The target was the acyl-CoA thioester hydrolase YbgC from Pseudonocardiaceae.

Target sequence: MEPVRMPLRVRYHECDPQGVVFNANYLAYFDMASFEFLAAVLGKSTGLNDHGVDFVVAESNVRYLRALRFEDELVVSVRIAHLGNTSLVLEFEIQRGDETVATGTNRYVFVDEKTLTKKAPPDEIRVKLLEYQALAATPDPA

Starting minibinder sequence: SRREYLQEQIREAVKEGEELVKESLKNGDSEEEVKKKFKELFEKFEKELEENGAASPEMLEWIKEIFEVLFRMWKNSR

Co-folded model of the target and the binder:
């Protein structure tokens, strides 16, 4: 129950002619990692949908620290930066080996799956999100 | 380790709180009875953490918040 980590190898079609990952594809990596997060926390990536809920991205931020290149071996890690009544902020870190090569956030709004209007997640989901957040926040030994 | 101890206390709080909800629904407990049971459960964890030098305000607030959500879950399911 530590930060969710998604291993990823950069694919040919994600790159520009210079062999460098297009900036927009960082958001795709965050999206893929968010499904790994849902699977880990809820037991399956569609766990929100089982409750008639979904989340939609309202805002994304990316900080590009180092270029990513074809065949780079990466790990995308995910943590909860903020859990509100109808909002969730996930924070992402992309590492190549021990080096952080990008960081970013997605701010989500929880919505009714059918109407896309704001809808708080049910308490069963909220407890699991709180547990994940609390487990990640425990301090290292002094 | 201390981190592992704290993480286990959080997991146990969730587990015991969920069992409290299940048993209270099964028993048809009143709201007052459920409030008392959660108060007693919180005091159990507070005492355990204090006895191990681990009762930080942050830890107690996490457990309190978890129990508040679980109480709401019971209330909405009765």
């Amino acid at each position: 129950m530590e930060p969710v980590r998604m291993p990823l190898r950069v694919r040919y079609h994600e790159c520009d002619p210079q062999g460098v990952v297009f900036n927009a594809n960082y958001l795709a990596y965050f999206d893929m990692a968010s499904f790994e997060f849902l699977a880990a926390v809820l037991g399956k990536s569609t766990g929100l949908n089982d409750h008639g809920v979904d989340f939609v991205v309202a805002e994304s931020n990316v900080r590009y620290l180092r270029a990513l290149r074809f065949e780079d071996e990466l790990v995308v890690s995910v943590r909860i930066a903020h859990l509100g009544n109808t909002s969730l902020v996930l924070e992402f870190e992309i590492q190549r080996g021990d080096e952080t090569v990008a960081t970013g956030t997605n701010r989500y709004v929880f919505v009714d799956e059918k109407t896309l209007t704001k809808k708080a997640p049910p308490d069963e989901i909220r407890v699991k999100l709180l547990e994940y957040q609390a487990l990640a926040a425990t301090p290292d030994p002094a | 380790s201390r981190r592992e101890y704290l993480q286990e206390q959080i997991r146990e709080a969730v587990k015991e709180g969920e069992e409290l909800v299940k048993e209270s629904l099964k028993n048809g407990d009143s709201e007052e009875e459920v409030k008392k049971k959660f108060k007693e459960l919180f005091e159990k964890f507070e005492k355990e953490l204090e006895e191990n030098g681990a009762a930080s305000p942050e830890m107690l607030e996490w457990i309190k918040e978890i129990f508040e959500v679980l109480f709401r879950m019971w209330k909405n399911s009765r």

Every structure and outcome here reflects a computed prediction of the interface, not a laboratory measurement.

The first variant changed the binder's Arg11 to Lys and Val69 to Ile. Arg11 had rested on target Leu135, and Val69 on target Asp123, Arg126, Val127 and Leu130. Predicted engagement waned, so the starting design remained the current lead. Lys11 kept its contact, but Ile69 lost Leu130, suggesting that the larger side chain fitted the target helix less well.

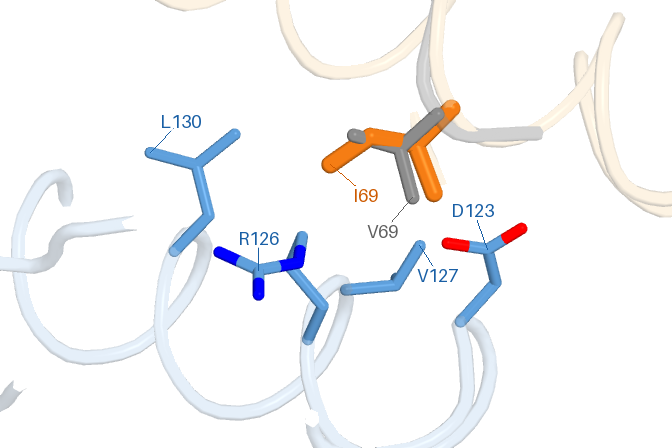
Val69 to Ile, with the old side chain gray, the new one orange, and target Asp123, Arg126, Val127 and Leu130 blue. The close-ups each come from a single predicted structure, whose polar contacts are dashed; the description keeps to bonds found in a majority of the models.

Next came Ile10 to Glu and Arg72 to Ser. Ile10 had lain against target Ala134 and Leu135, while Arg72 formed a salt bridge with target Asp123. Modelled binding was greatly reduced, and the variant was dropped. It could not be placed reliably on the target, plausibly because a charge had entered a nonpolar contact while an ion pair was removed.

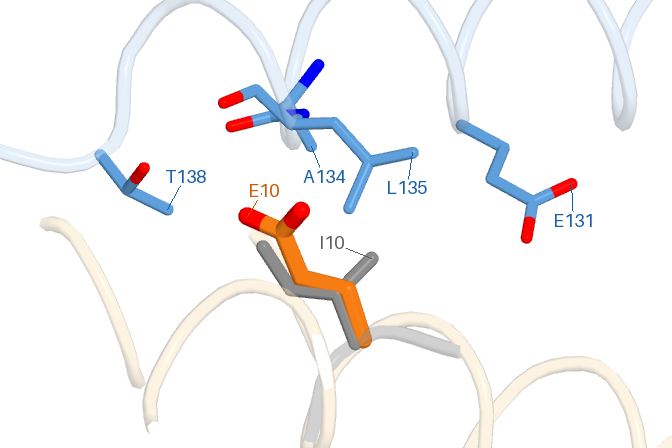
Ile10 to Glu, overlaid on the earlier pose, near target Ala134 and Leu135.

Ile10 to Met was paired with Leu70 to Phe, at positions touching target Ala134 and Leu135 and target Val127, respectively. Computed engagement fell far below that of the current lead. Both new residues kept those partners, but binder Arg11 lost Leu135 and binder Gln7 no longer packed against target Thr138. The longer methionine may have unsettled the binder's first helix.

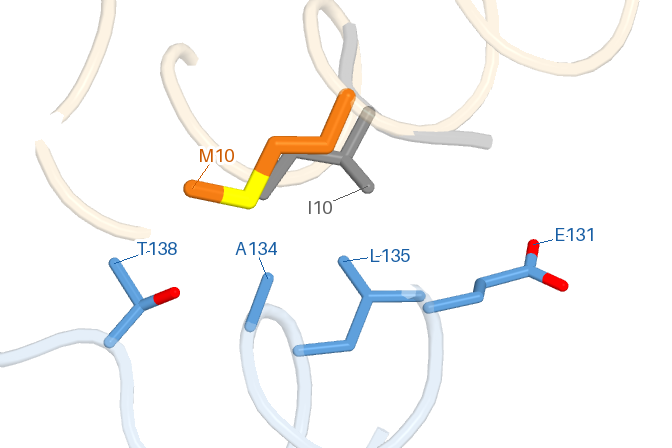
Ile10 to Met beside target Glu131, Ala134, Leu135 and Thr138.

In the binder's third helix, Ile66 to Met accompanied Val69 to Ala. Ile66 had only grazed target Leu130, whereas Val69 contacted target Asp123, Arg126, Val127 and Leu130. This variant was predicted to be the stronger binder and became the current lead. Met66 spread across target Val127, Leu130 and Glu131, Ala69 kept only Arg126, and binder Trp62 gained a hydrogen bond to the Leu130 backbone. Alanine may have let the helix settle while flexible methionine reached the nonpolar surface, but their contributions were not separated.

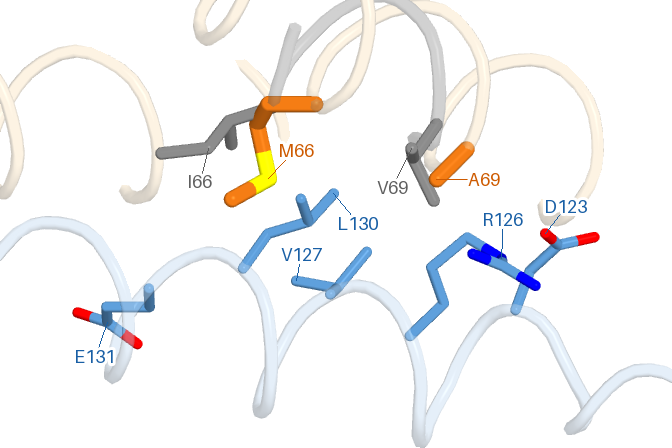
Val69 to Ala and Ile66 to Met with target Arg126, Val127, Leu130 and Glu131.

Ala69 to Asp and Leu70 to Asp then replaced residues touching target Arg126 and Val127, respectively. The variant was expected to bind far more weakly and was discarded. No dependable arrangement of the complex emerged. Carboxylates are costly to bury against valine, and the nearby target Asp123 and Glu124 may also have repelled them.

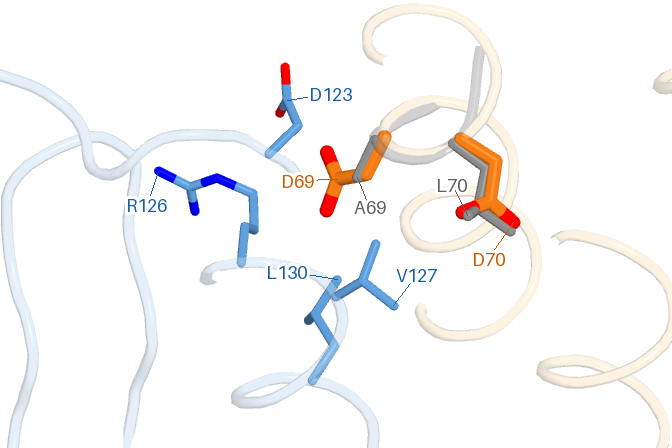
Ala69 to Asp and Leu70 to Asp, overlaid on the earlier pose, near target Asp123, Arg126 and Val127.

Another variant combined Arg3 to Ile with Arg72 to His. Arg3 had leaned on target Pro139, in the loop after the helix, and Arg72 had paired with target Asp123. Modelled engagement declined, and neither substitution was kept. Ile3 retained Pro139, while binder His72 and Asn76 hydrogen-bonded to Asp123. These bonds perhaps failed to make up for the salt bridge.

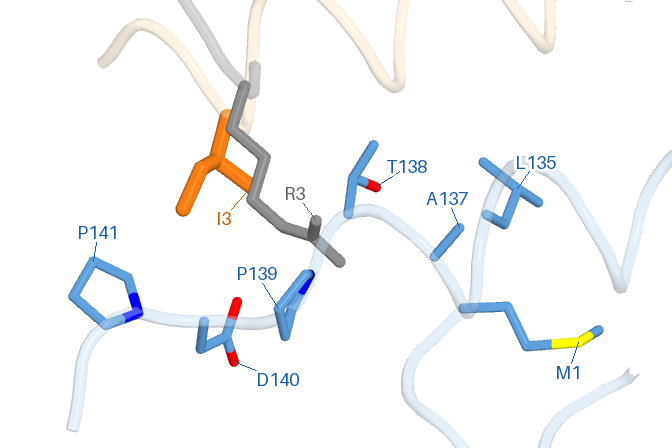
Arg3 to Ile near target Thr138, Pro139 and Asp140.

Arg11 to Asn and Leu70 to Phe altered residues resting on target Leu135 and Val127, respectively. Predicted binding was reduced, leaving the current lead in place. Phe70 still met Val127, but Asn11 scarcely reached Leu135, and binder Gln7 lost its hydrogen bond to that residue's backbone. Asparagine may have been too short to cover the leucine.

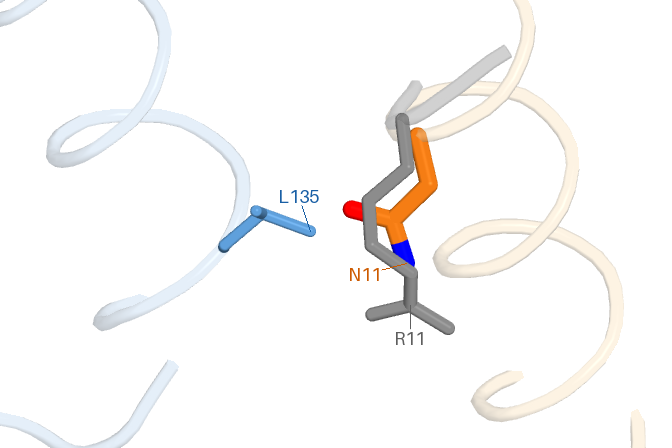
Arg11 to Asn beside target Leu135.

Trp62 to Ile was tested with Glu65 to Trp. Trp62 had contacted target Leu130 and Ala134 and bonded to the Leu130 backbone, while Glu65 only brushed Leu130. The computed effect was weaker engagement, and the pair was set aside. Both new residues touched Leu130, and Ile62 also met target Gln133 and Ala134. Losing the hydrogen bond, along with the contact between binder Met66 and target Val127, may have outweighed the added packing.

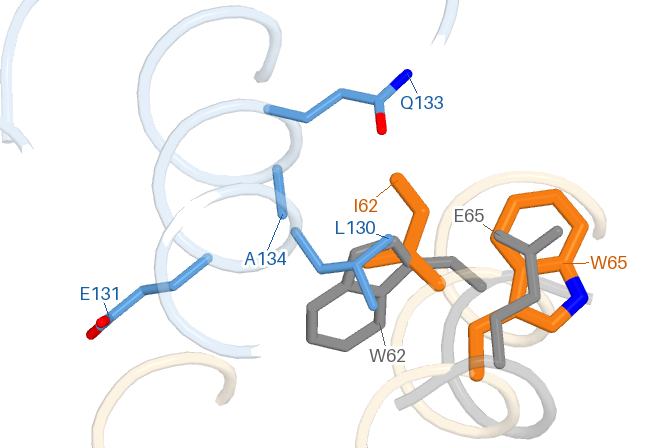
Trp62 to Ile and Glu65 to Trp with target Leu130, Gln133 and Ala134.

Arg3 to Leu and Ala69 to Leu followed, at positions touching target Pro139 and Arg126, respectively. Versus the current lead, this was predicted to be a much weaker binder. Leu3 hardly touched the target loop. Leu69 reached target Asp123, Arg126 and Val127, but binder Met66 lost target Glu131. Bulk at position 69 may have propped the helices apart even as it added contacts.

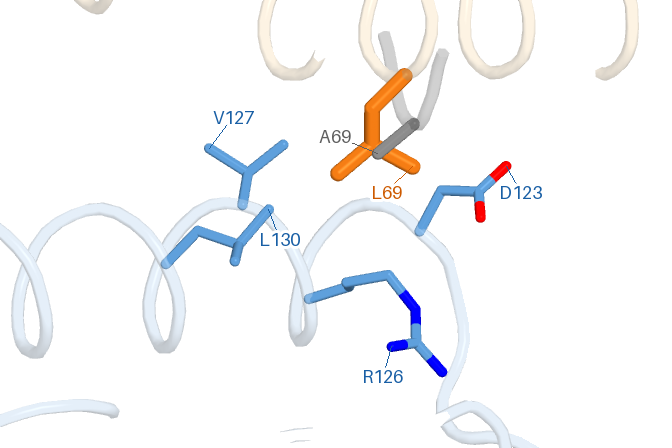
Ala69 to Leu among target Asp123, Arg126, Val127 and Leu130.

The next pair was Gln7 to Arg and Trp62 to Phe. The old residues had combined packing with hydrogen bonds to the target backbone, Gln7 at Leu135 and Trp62 at Leu130. The variant was expected to bind more weakly and was not kept. Arg7 held Leu135 and added a salt bridge to target Glu2 and a backbone bond to target Met1. Phe62 lay against target Leu130, Glu131 and Ala134 but could not donate tryptophan's hydrogen bond, a possible source of the loss.

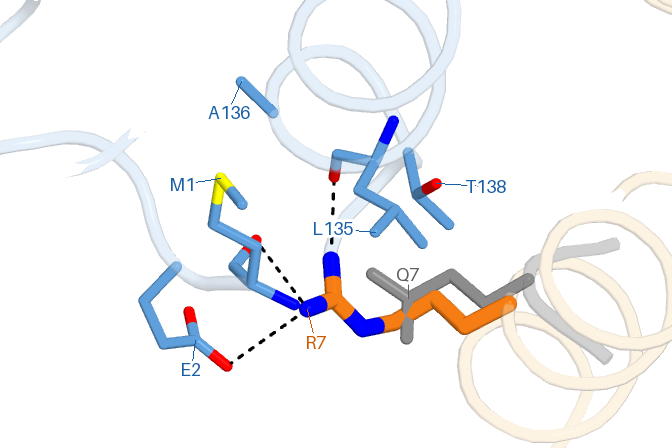
Gln7 to Arg near target Met1, Glu2, Leu135 and Thr138.

Leu6 to Ala was then combined with Trp62 to Leu. Leu6 had no consistent target contact, while Trp62 sat on target Leu130 and Ala134. Predicted engagement intensified, making this the current lead. Ala6 met target Thr138, Leu62 met target Gln133 and Ala134, and binder Glu58 and Ala69 picked up target Ala137 and Asp123. Together, the smaller side chains may have allowed a closer fit that more than repaid the lost hydrogen bond.

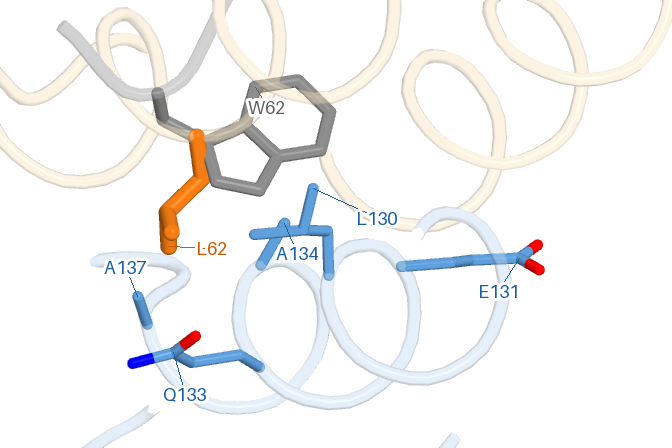
Trp62 to Leu beside target Leu130, Gln133, Ala134 and Ala137.

Arg3 to His and Met59 to Leu came next. Arg3 now hydrogen-bonded to target Thr138, and Met59 skimmed target Ala134 and Ala137 through Pro139. Modelled binding was essentially unaltered, so the current lead stood. His3 kept the bond and added contacts with target Pro139 and Pro141, while Leu59 settled on Ala134. Contacts with the target's probably mobile tail may have been worth little.

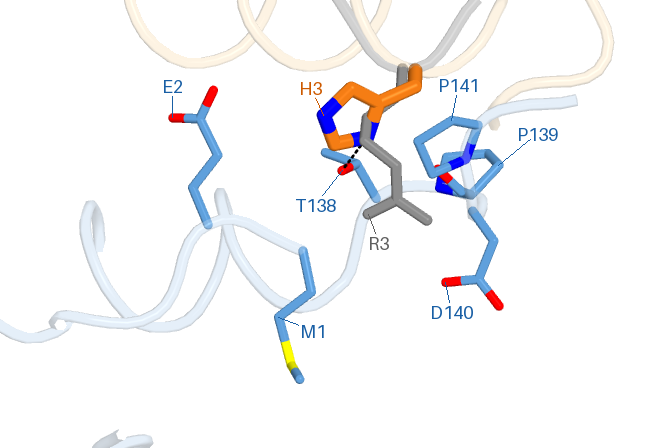
Arg3 to His near target Thr138, Pro139 and Pro141.

Gln7 to Leu and Val14 to His changed residues lying on target Leu135 and Glu131, respectively. Computed engagement was lower than for the current lead. Leu7 kept the packing but lost the backbone hydrogen bond, while His14 bonded to Glu131 and reached target Val127. Binder Arg11 gained a salt bridge to target Glu2, and binder Glu58 left target Ala137. These mixed changes offered no clear explanation.

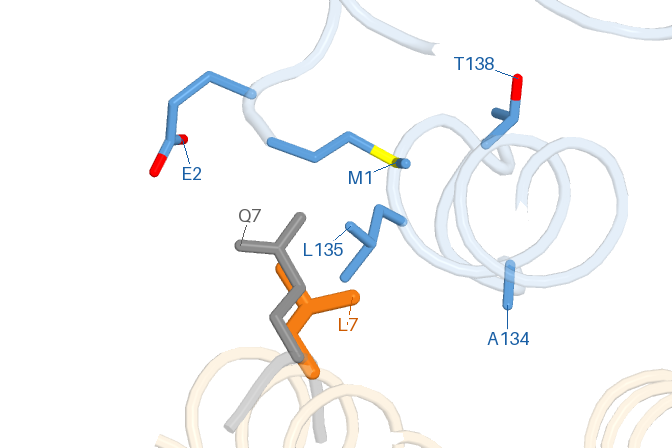
Gln7 to Leu near target Ala134, Leu135 and Thr138.

Leu62 to Met was paired with Ala69 to Met. Leu62 had touched target Gln133 and Ala134, and Ala69 target Asp123. The variant was predicted to be much the weaker binder and was dropped. Met62 kept only Ala134, while Met69 spanned target Asp123, Arg126, Val127 and Leu130. Crowding at position 69 was again a plausible cause.

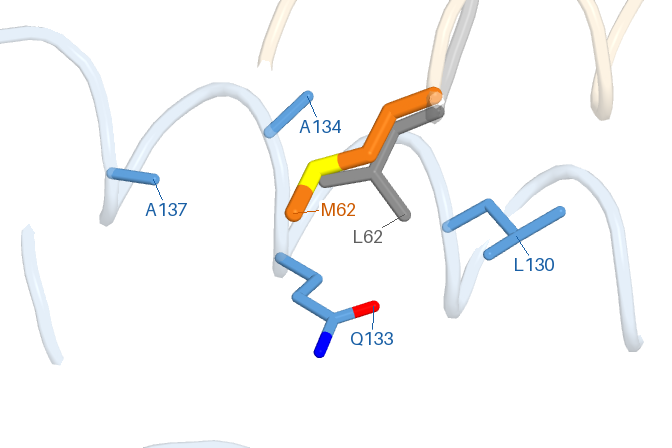
Leu62 to Met beside target Leu130, Gln133, Ala134 and Ala137.

Leu62 to Ser and Arg72 to Leu altered the contact with target Gln133 and Ala134 and the ion pair with target Asp123. Binding was expected to be far weaker than for the current lead. Ser62 kept both partners and hydrogen-bonded to Gln133, but Leu72 only grazed Asp123. The missing salt bridge probably mattered.

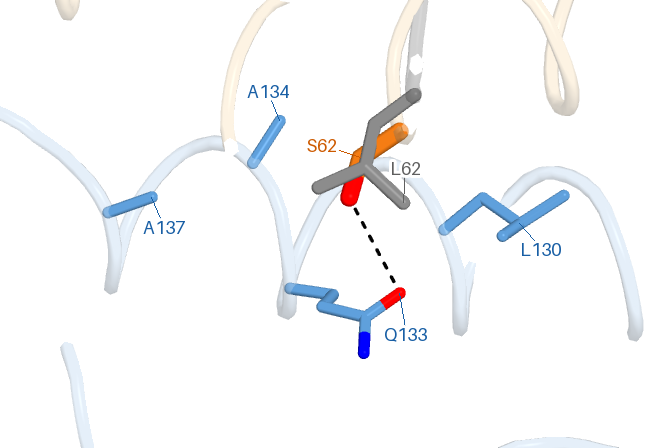
Leu62 to Ser with target Gln133 and Ala134.

Arg3 to Lys was tried with Gln7 to Glu. Arg3 had hydrogen-bonded to target Thr138, while Gln7 lay on target Leu135 and bonded to its backbone. The variant was predicted to bind about as strongly as the current lead, which was retained. Lys3 only brushed the target loop, and Glu7 kept the packing without the bond. Neither hydrogen bond therefore seemed essential.

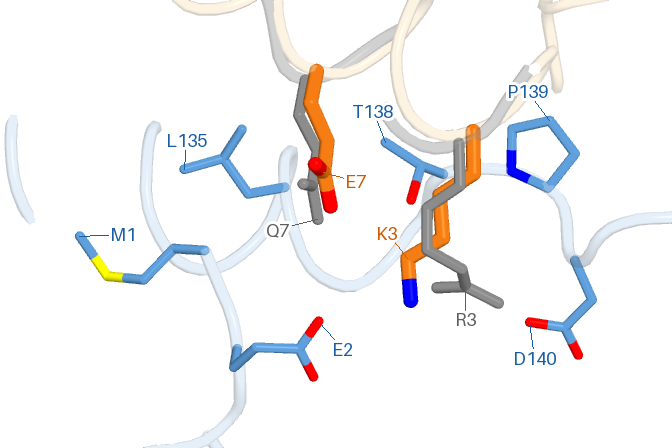
Arg3 to Lys and Gln7 to Glu near target Leu135, Thr138 and Pro139.

Glu58 to Met and Leu62 to Phe replaced a residue on target Ala137 and another on target Gln133 and Ala134. Predicted engagement waned sharply, and the variant was discarded. Met58 made only glancing contact, while Phe62 kept leucine's partners. The rigid ring may have fitted poorly, though the contacts did not explain so large a loss.

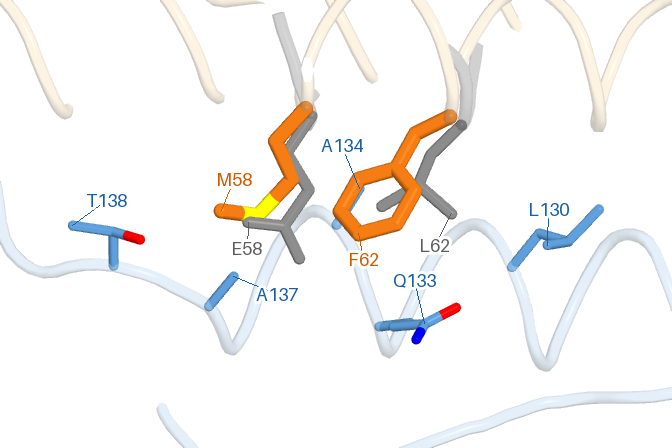
Leu62 to Phe and Glu58 to Met with target Gln133, Ala134 and Ala137.

Leu62 to Ala accompanied Trp74 to Phe. Leu62 had rested on target Gln133 and Ala134, whereas Trp74 made no lasting target contact. Modelled binding was about the same, and the current lead stayed. Ala62 kept both partners, and Phe74 remained off the interface. Binder Met59 and Met66 gained target Thr138 and Val127, perhaps offsetting contacts lost at target Glu131 and Leu135.

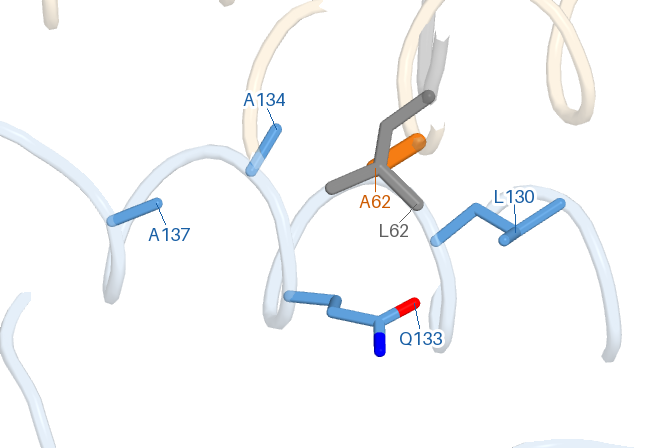
Leu62 to Ala beside target Leu130, Gln133, Ala134 and Ala137.

Glu58 to Arg and Leu70 to Tyr changed residues touching target Ala137 and Val127, respectively. This was predicted to be an equally good binder and did not displace the current lead. Arg58 skimmed target Gln133 and Ala137, while Tyr70 still covered Val127, suggesting that this site had room for a ring.

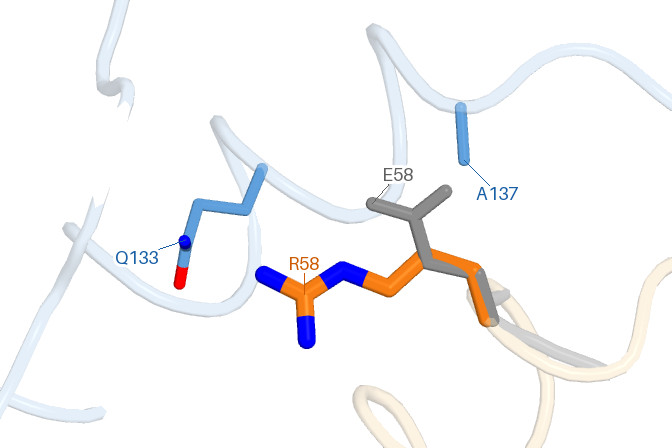
Glu58 to Arg near target Gln133 and Ala137.

The best design overall carried Leu6 to Ala, Trp62 to Leu, Ile66 to Met and Val69 to Ala. Its interface was modelled with confidence, and it was predicted to bind far better than the starting design.

Final minibinder sequence: SRREYAQEQIREAVKEGEELVKESLKNGDSEEEVKKKFKELFEKFEKELEENGAASPEMLELIKEMFEALFRMWKNSR

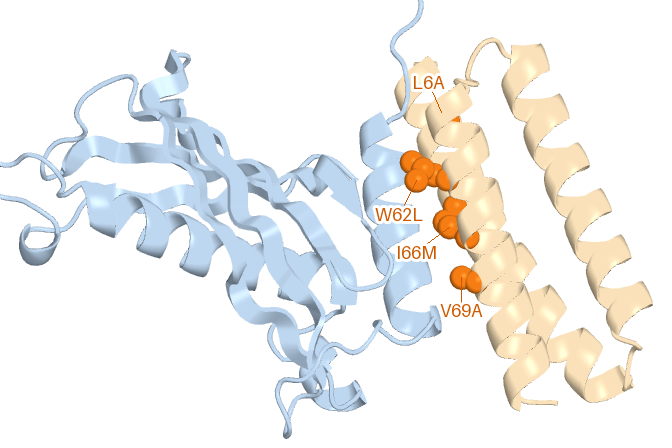
The whole final complex, with the target pale blue, the binder pale orange and the substituted side chains as orange spheres.

The predictions favored a binder whose first and third helices lay closely along the target helix from Asp123 to Ala137. Because substitutions came in pairs, the preference at each position remained an inference. On the binder's first helix, the favored residues were Ile10 against target Ala134 and Leu135, a long Arg11 over Leu135, and a small Ala6 beside target Thr138. On the third, they were a flexible nonpolar Met66 on target Leu130 and Glu131, a small Ala69, leucine or tyrosine at position 70 over target Val127, and a positive Arg72 paired with target Asp123. Binder position 62 did best with leucine or alanine against target Gln133 and Ala134, while position 3 accepted arginine, histidine or lysine.

The predictions argued against bulk at binder position 69, acidic residues at positions 10, 69 and 70, and replacing Ile10 or Arg72. Extra contacts with the target's ends brought no predicted gain in the variants that made them, so a close fit along the helix appeared to matter more.